Client: How does a nanobody grip a largely helical surface where greasy and very small side chains lie beside acids and amides? The target is a carrier domain-containing protein from Devosia.

Target: MSLDERACVIVGEALNCPGAIAIGADMSSVAAWDSLGHMAIVAGIENELGRNLTAEQIASITSVRRVAELLGG

Starting nanobody: QVQLQESGGGLVQAGGSLRLSCAASGRTSSNYYMGWFRQAPGKEREFVAAVKWSGGSPYYADSVKGRFTISRDNAKNTVFLQMNSLKPEDTAVYYCAGLDVTTRGGSTPYDWYWGKGTQVTVSS

Co-folded model of the target and the binder:
């Protein structure tokens, strides 16, 4: 599974929108991506990576593509 | 099942301080997050602060950075929110929240737990 595909799955599961999240999606295009959804996405990324993100990395999570970048290291 | 109990809310004058507590009972996993959300009348619930139970840097909403501090006491399964320099716009019901994100059998369930909320009122 590509990093892009994995990012879509993580965001979709975190927002309770499985299968509905495309790589081009972001906070402005996905209604479920509110502050609660953002915390869930952070948790999903940290669970996938097995490590913590920095505060700067957390603040940068505004798009699915950014999630894919973070998964790649 | 995790149960969350908030305390420490109340009425305080602008510029004042309050300390909220949230005690958790039940199991805790390594991917357990605890934090605070708040909801003012007529507004959507908003994130305030969170911390991962196993460690890591706490993170905050921009509106509270520098004024609020989240901390945890692992031995007591309790998180605290120290709120300083309070403003009338901080008036809200504050909810303790927990999130368990544990991969089981190839899936990653997101289990949310909520306290009943504690009222914080900041008068001018």
């Amino acid at each position: 599974m590509s990093l892009d595909e994995r990012a879509c799955v993580i965001v979709g599961e975190a927002l309770n929108c499985p299968g509905a999240i495309a790589i081009g999606a972001d906070m402005s295009s996905v209604a479920a991506w509110d502050s609660l959804g953002h915390m869930a996405i952070v948790a999903g990324i940290e669970n996938e990576l097995g490590r913590n993100l920095t505060a700067e990395q957390i603040a940068s999570i505004t798009s699915v593509r950014r999630v894919a970048e973070l998964l790649g290291g | 099942q995790v149960q969350l109990q908030e305390s420490g809310g109340g009425l305080v004058q602008a510029g004042g301080s309050l300390r909220l507590s949230c005690a958790a009972s039940g199991r805790t996993s390594s991917n357990y997050y605890m934090g605070w959300f708040r909801q003012a009348p007529g507004k959507e619930r908003e994130f305030v602060a969170a911390v991962k139970w196993s460690g890591g840097s706490p993170y905050y909403a921009d509106s509270v950075k520098g004024r609020f501090t989240i901390s945890r006491d692992n031995a007591k399964n309790t998180v605290f929110l120290q709120m300083n320099s309070l403003k009338p716009e901080d008036t809200a019901v504050y909810y303790c929240a927990g999130l368990d994100v544990t991969t089981r059998g190839g899936s990653t369930p997101y289990d949310w737990y909520w306290g009943k909320g504690t009222q914080v009122t900041v008068s001018s």

Consultant: It has to cover the nonpolar parts while giving polar groups suitable partners. All structures and binding outcomes here come from computation, not measurement. Numbering is sequential along each chain, with no antibody scheme.

Client: Binder Tyr110, in CDR3, lies against target Glu13, Ala14, Ala40 and Gly44. Is Y110H harmful or helpful?

Consultant: Very harmful, the predictions suggest. No reliable binding arrangement emerges. The smaller, more polar histidine may cover this shallow patch poorly.

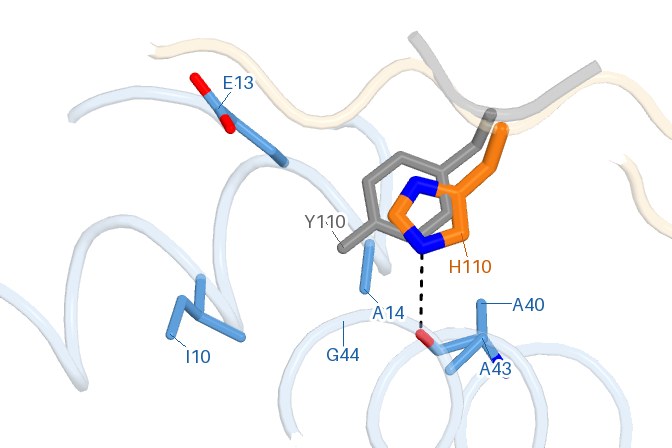
Y110H near target Glu13, Ala14, Ala40 and Gly44, with old side chains gray, new ones orange and target residues blue. These views use one predicted model apiece and draw its polar contacts as dashes; the text goes by what most predictions agree on, which may be fewer bonds.

Client: If you tried Y110W over that same patch, what would you anticipate?

Consultant: A steep predicted decline, again with no dependable pose. With smaller and larger rings both failing, tyrosine's particular shape probably matters.

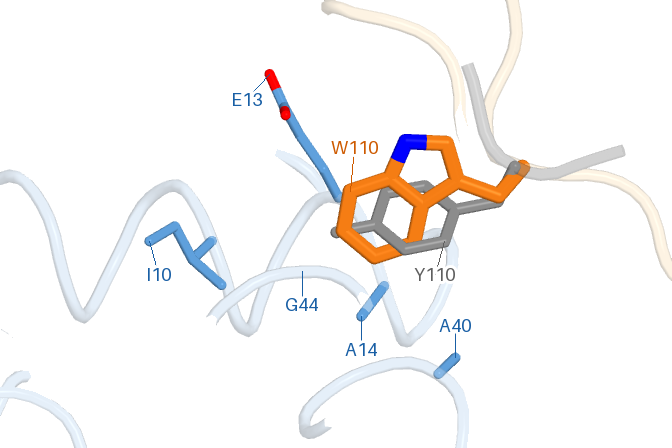
Y110W near target Glu13, Ala14, Ala40 and Gly44.

Client: Binder Ala50, in CDR2, touches target Met39. What's A50R likely to do to binding?

Consultant: Likely enhance it. Arginine reaches target Glu46 and forms a salt bridge, the probable source of the gain, though neighboring contacts also shift. This becomes the working design.

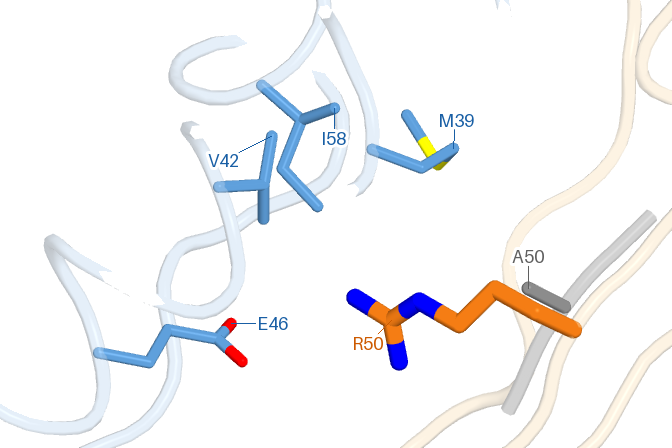
A50R near target Met39 and Glu46.

Client: Binder Tyr33, in CDR1, touches target Ala43 and hydrogen-bonds to Glu46, Arg50's partner. What is the expected outcome of Y33M with R50Y?

Consultant: Probably diminished binding. Met33 finds no steady contact, and Tyr50 rests on target Met39. Both positions give up their bonds to Glu46, a plausible cost, but their shares are unclear.

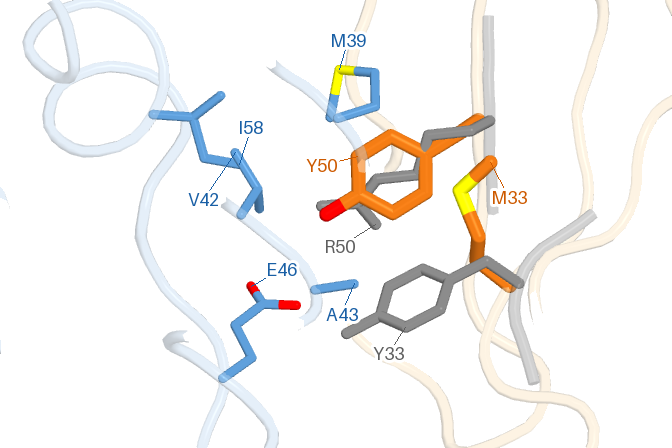
Y33M and R50Y near target Met39, Ala43 and Glu46.

Client: Binder Trp112, in CDR3, covers target Leu36 and Ala40. Is W112N a neutral change?

Consultant: No, it's predicted to be highly detrimental. Asparagine only grazes Leu36, and binder Val101 loses target Ala43. A small amide seems a poor cover for this greasy surface.

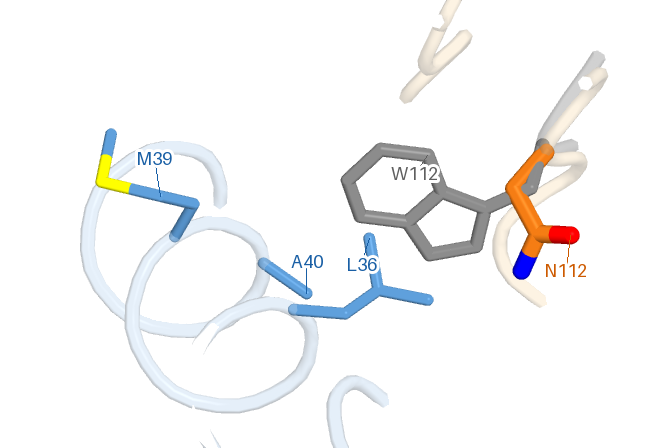
W112N near target Leu36, Met39 and Ala40.

Client: Binder Val101, also in CDR3, meets target Ala43 and Asn47. Is V101A with W112L, replacing that same tryptophan, harmful or helpful?

Consultant: Very harmful in the model, which settles on no trustworthy pose. Both substitutions remove nonpolar bulk, so greasiness alone may be insufficient, though neither can be blamed individually.

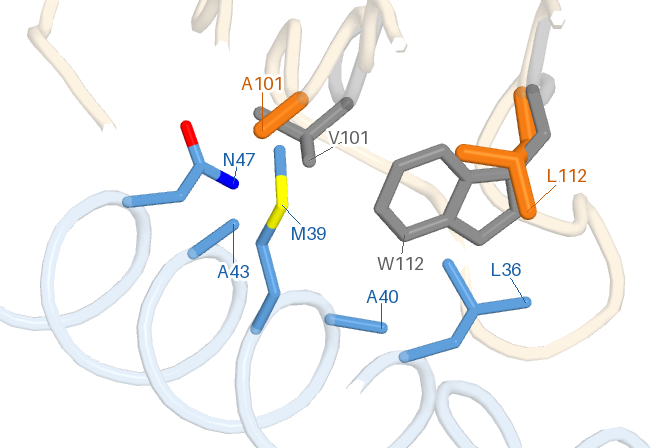
V101A and W112L near target Leu36, Ala40, Ala43 and Asn47.

Client: If you tried Y33V alone, replacing the tyrosine that contacts target Ala43 and Glu46, what would you anticipate?

Consultant: A predicted improvement. Valine makes no steady target contact in this model, so the contacts don't explain the gain. The working design now carries A50R and Y33V.

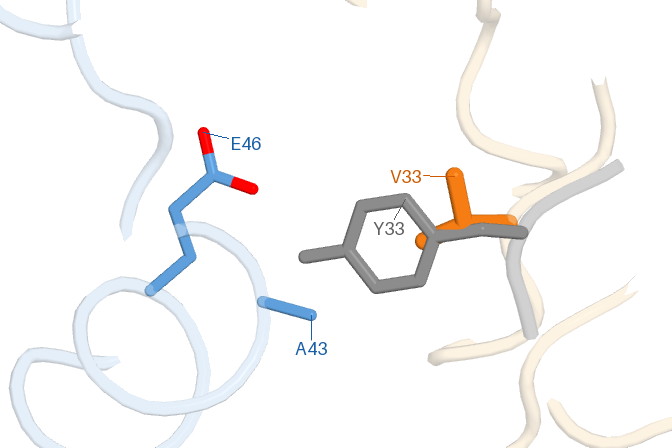
Y33V near target Ala43 and Glu46.

Client: Binder Tyr59, in CDR2, sits against target Met39, Ala55 and Ile58. What's Y59W likely to do?

Consultant: Likely diminish binding sharply. Tryptophan touches Ala55, Ile58 and Ala59, while Met39 trades binder Phe47 and Arg50 for other partners. The larger ring may disturb how the binder sits.

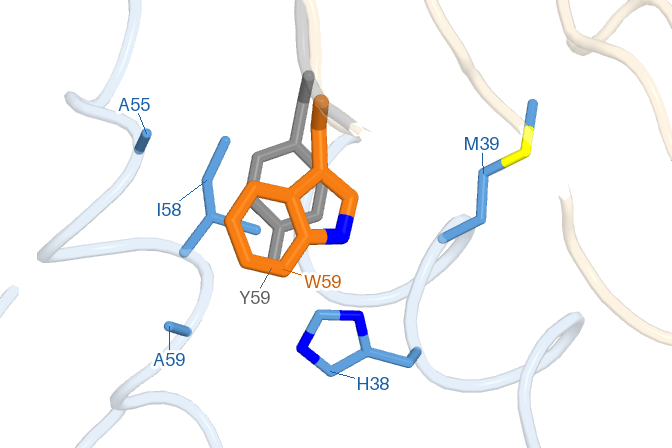
Y59W near target Met39, Ala55, Ile58 and Ala59.

Client: Binder Lys52, in CDR2, forms a salt bridge with target Glu46 and a hydrogen bond with Asn52. What is the expected outcome of K52R?

Consultant: Probably weaker binding. Arginine keeps both bonds, but binder Arg50 loses touch with target Met39. Perhaps two bulky guanidinium groups crowd each other around one glutamate.

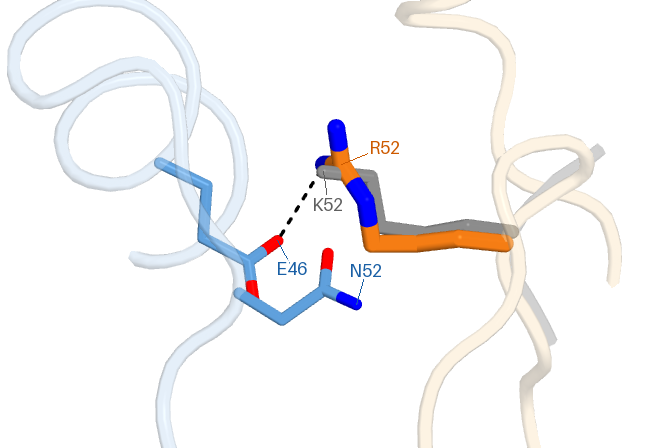
K52R near target Glu46 and Asn52.

Client: Binder Tyr32 in CDR1 and Pro109 in CDR3 have no steady target contact. Is Y32F with P109R neutral?

Consultant: No, it's predicted to be beneficial. Neither new residue engages the target, although binder Tyr59 gains target Ala59. The effect may be indirect, and neither substitution can be credited alone. Both join the working design.

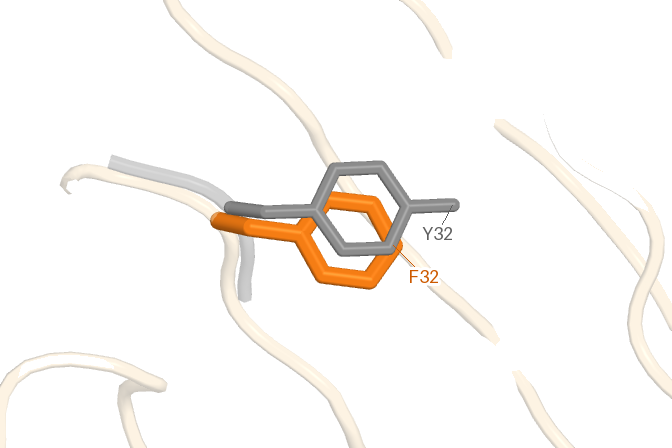
Y32F, with no target residue close enough to draw.

Client: In CDR2, binder Gly56 brushes target Asn52, and Tyr59 meets Ala55, Ile58 and Ala59. Is G56R with Y59F harmful or helpful?

Consultant: Neither, by prediction. Arg56 still only brushes Asn52, and Phe59 keeps the same partners, suggesting the ring matters more than its hydroxyl. The working design is unchanged.

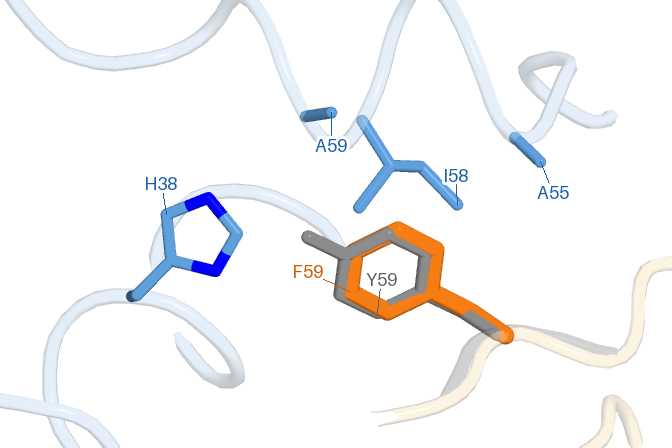
Y59F near target Ala55, Ile58 and Ala59.

Client: Binder Leu99, in CDR3, nestles against target Met39 and Ala40. If you tried L99N, what would you anticipate?

Consultant: A predicted decline. Asparagine loses both and just skims target Ala43. It is close to leucine in size, so its polarity is the likely problem.

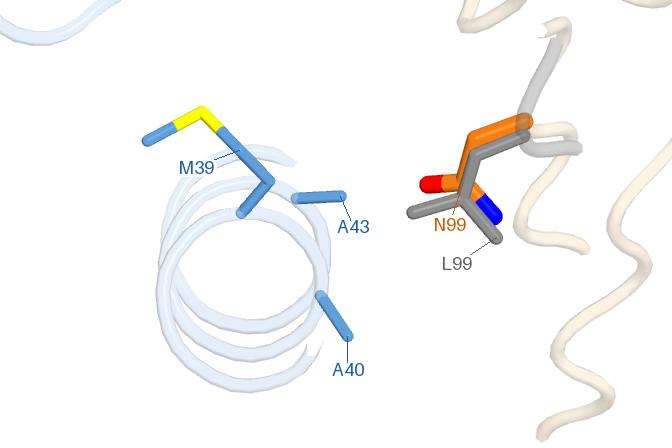
L99N near target Met39, Ala40 and Ala43.

Client: Binder Arg50 now leans on target Met39 as well as pairing with Glu46. What's reverting it, R50A, likely to do?

Consultant: Likely diminish binding greatly. Alanine loses the salt bridge and hardly reaches Met39, while binder Tyr59 loses target Ala55 and Ala59. Arginine appears to steady its neighbors too.

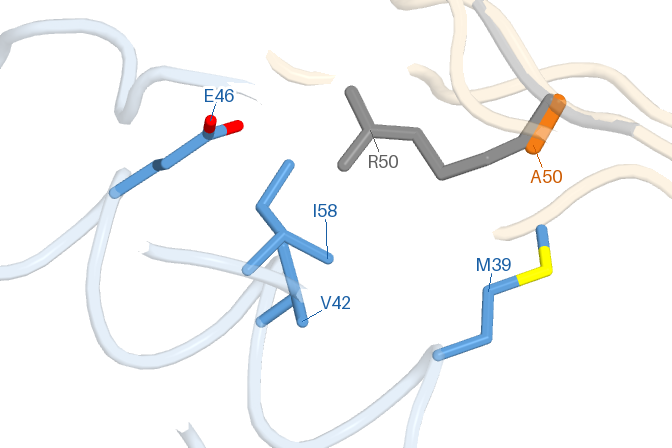
R50A near target Met39 and Glu46.

Client: Binder Gly55, in CDR2, hydrogen-bonds through its backbone to target Asn52. What is the expected outcome of G55Q with R50S, again replacing Glu46's partner?

Consultant: Probably diminished binding. Gln55 keeps the backbone bond, but Ser50 has no lasting contact. The missing salt bridge is the likelier cause.

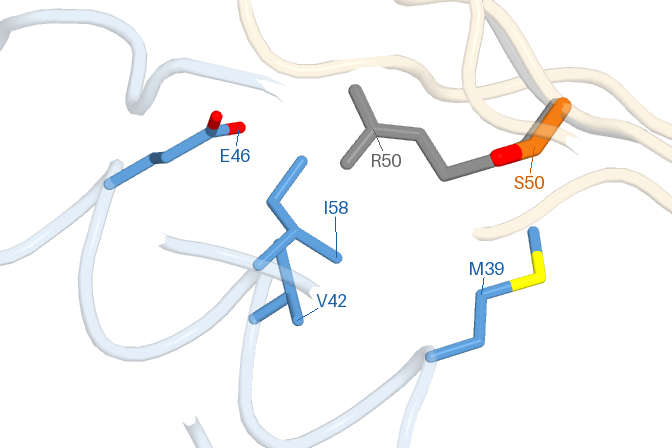
R50S near target Met39 and Glu46.

Client: Binder Asp111, in CDR3, has no steady target contact. Is D111Y neutral when combined with R50A, at the Met39 and Glu46 site?

Consultant: No, the pair is predicted to be detrimental. Ala50 touches Met39 but cannot pair with Glu46. The drop is milder than with R50A alone, so Tyr111 may compensate somewhat, though it makes no steady contact either.

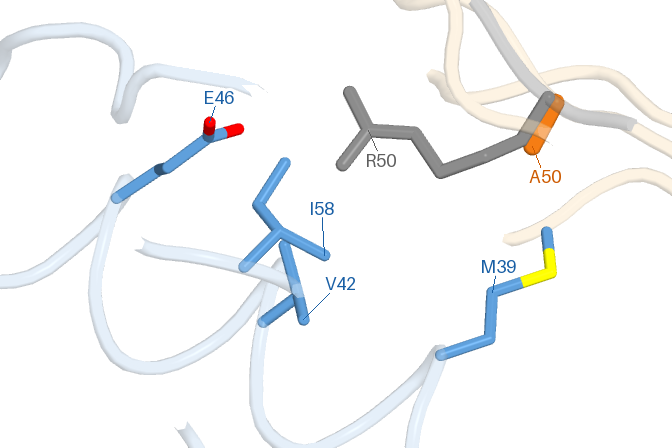
R50A near target Met39 and Glu46.

Client: Back at binder Leu99, against target Met39 and Ala40, is L99S harmful or helpful?

Consultant: Very harmful, according to the predictions. Serine holds no steady contact, and binder Asn31 loses its hydrogen bond to target Asn47. Being small as well as polar may explain why serine fares worse than asparagine.

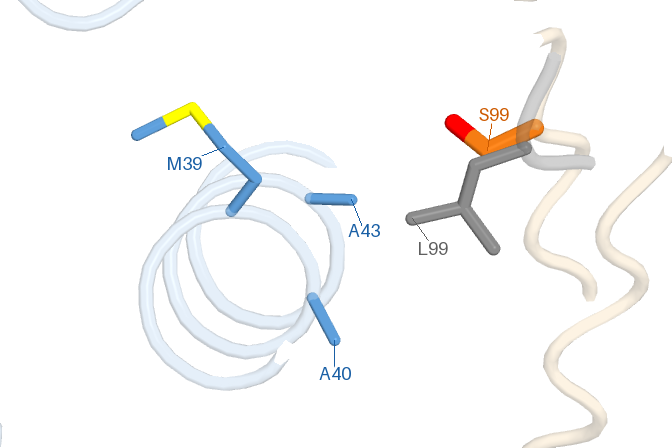
L99S near target Met39, Ala40 and Ala43.

Client: Binder Val33 now touches target Met39, as does the Glu46-bound Arg50. If you tried V33P with R50K, what would you anticipate?

Consultant: A predicted decline. Lysine keeps both of arginine's contacts, whereas proline loses Met39. Proline might distort the backbone, or lysine might fit less well; the pair can't distinguish these.

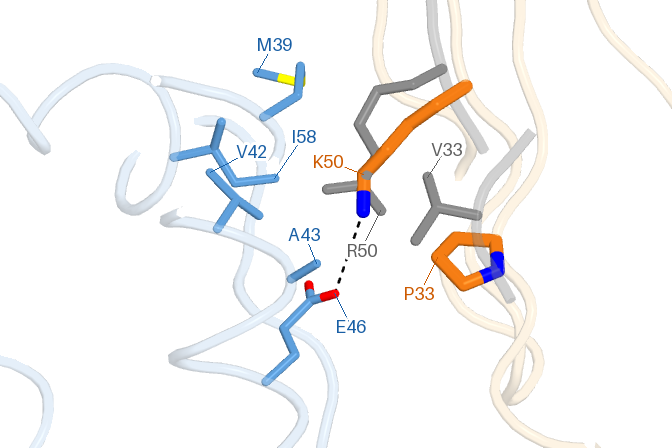
V33P and R50K near target Met39 and Glu46.

Client: Binder Ser57, in CDR2, has no steady contact, while Thr103, in CDR3, hydrogen-bonds to target Asn47. What are S57G and T103V likely to do together?

Consultant: Likely nothing. Gly57 skims target Asn52, and Val103 only grazes Asn47. The lost bond may be dispensable, or offset by a new backbone bond from binder Thr108 to target Glu13. Neither substitution is kept.

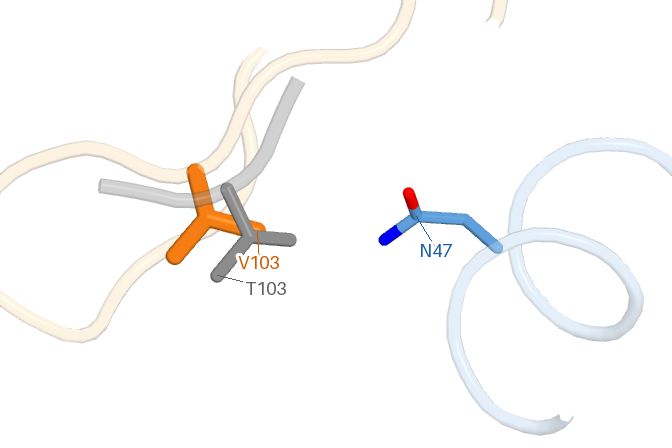
T103V near target Asn47.

Client: Which design is best overall?

Consultant: The one carrying Y32F, Y33V, A50R and P109R. It is predicted to bind far better than the start, with a confidently modelled interface.

Final sequence: QVQLQESGGGLVQAGGSLRLSCAASGRTSSNFVMGWFRQAPGKEREFVARVKWSGGSPYYADSVKGRFTISRDNAKNTVFLQMNSLKPEDTAVYYCAGLDVTTRGGSTRYDWYWGKGTQVTVSS

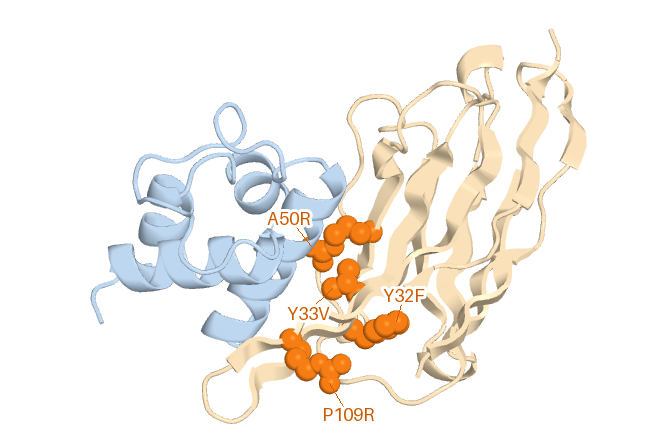
The final complex, with the target pale blue, the binder pale orange and side chains that differ from the start as orange spheres.

Client: So what does this target want from a binder?

Consultant: The predictions favor substantial nonpolar side chains over target Leu36, Met39 and Ala40, supplied by binder Leu99 and Trp112, with framework Phe37 and Trp114 alongside. They favor tyrosine at binder position 110, over target Ala14 and Gly44, and a tyrosine-sized ring at 59, against target Ile58. Target Glu46 is best served by positive charge from binder Arg50 and Lys52. In that setting, valine is preferred to tyrosine at 33, while Phe32 and Arg109 are supported only as a pair.

The predictions argue against small polar residues at binder positions 99 and 112, histidine or tryptophan at 110, tryptophan at 59, arginine at 52, and removing the charge at 50.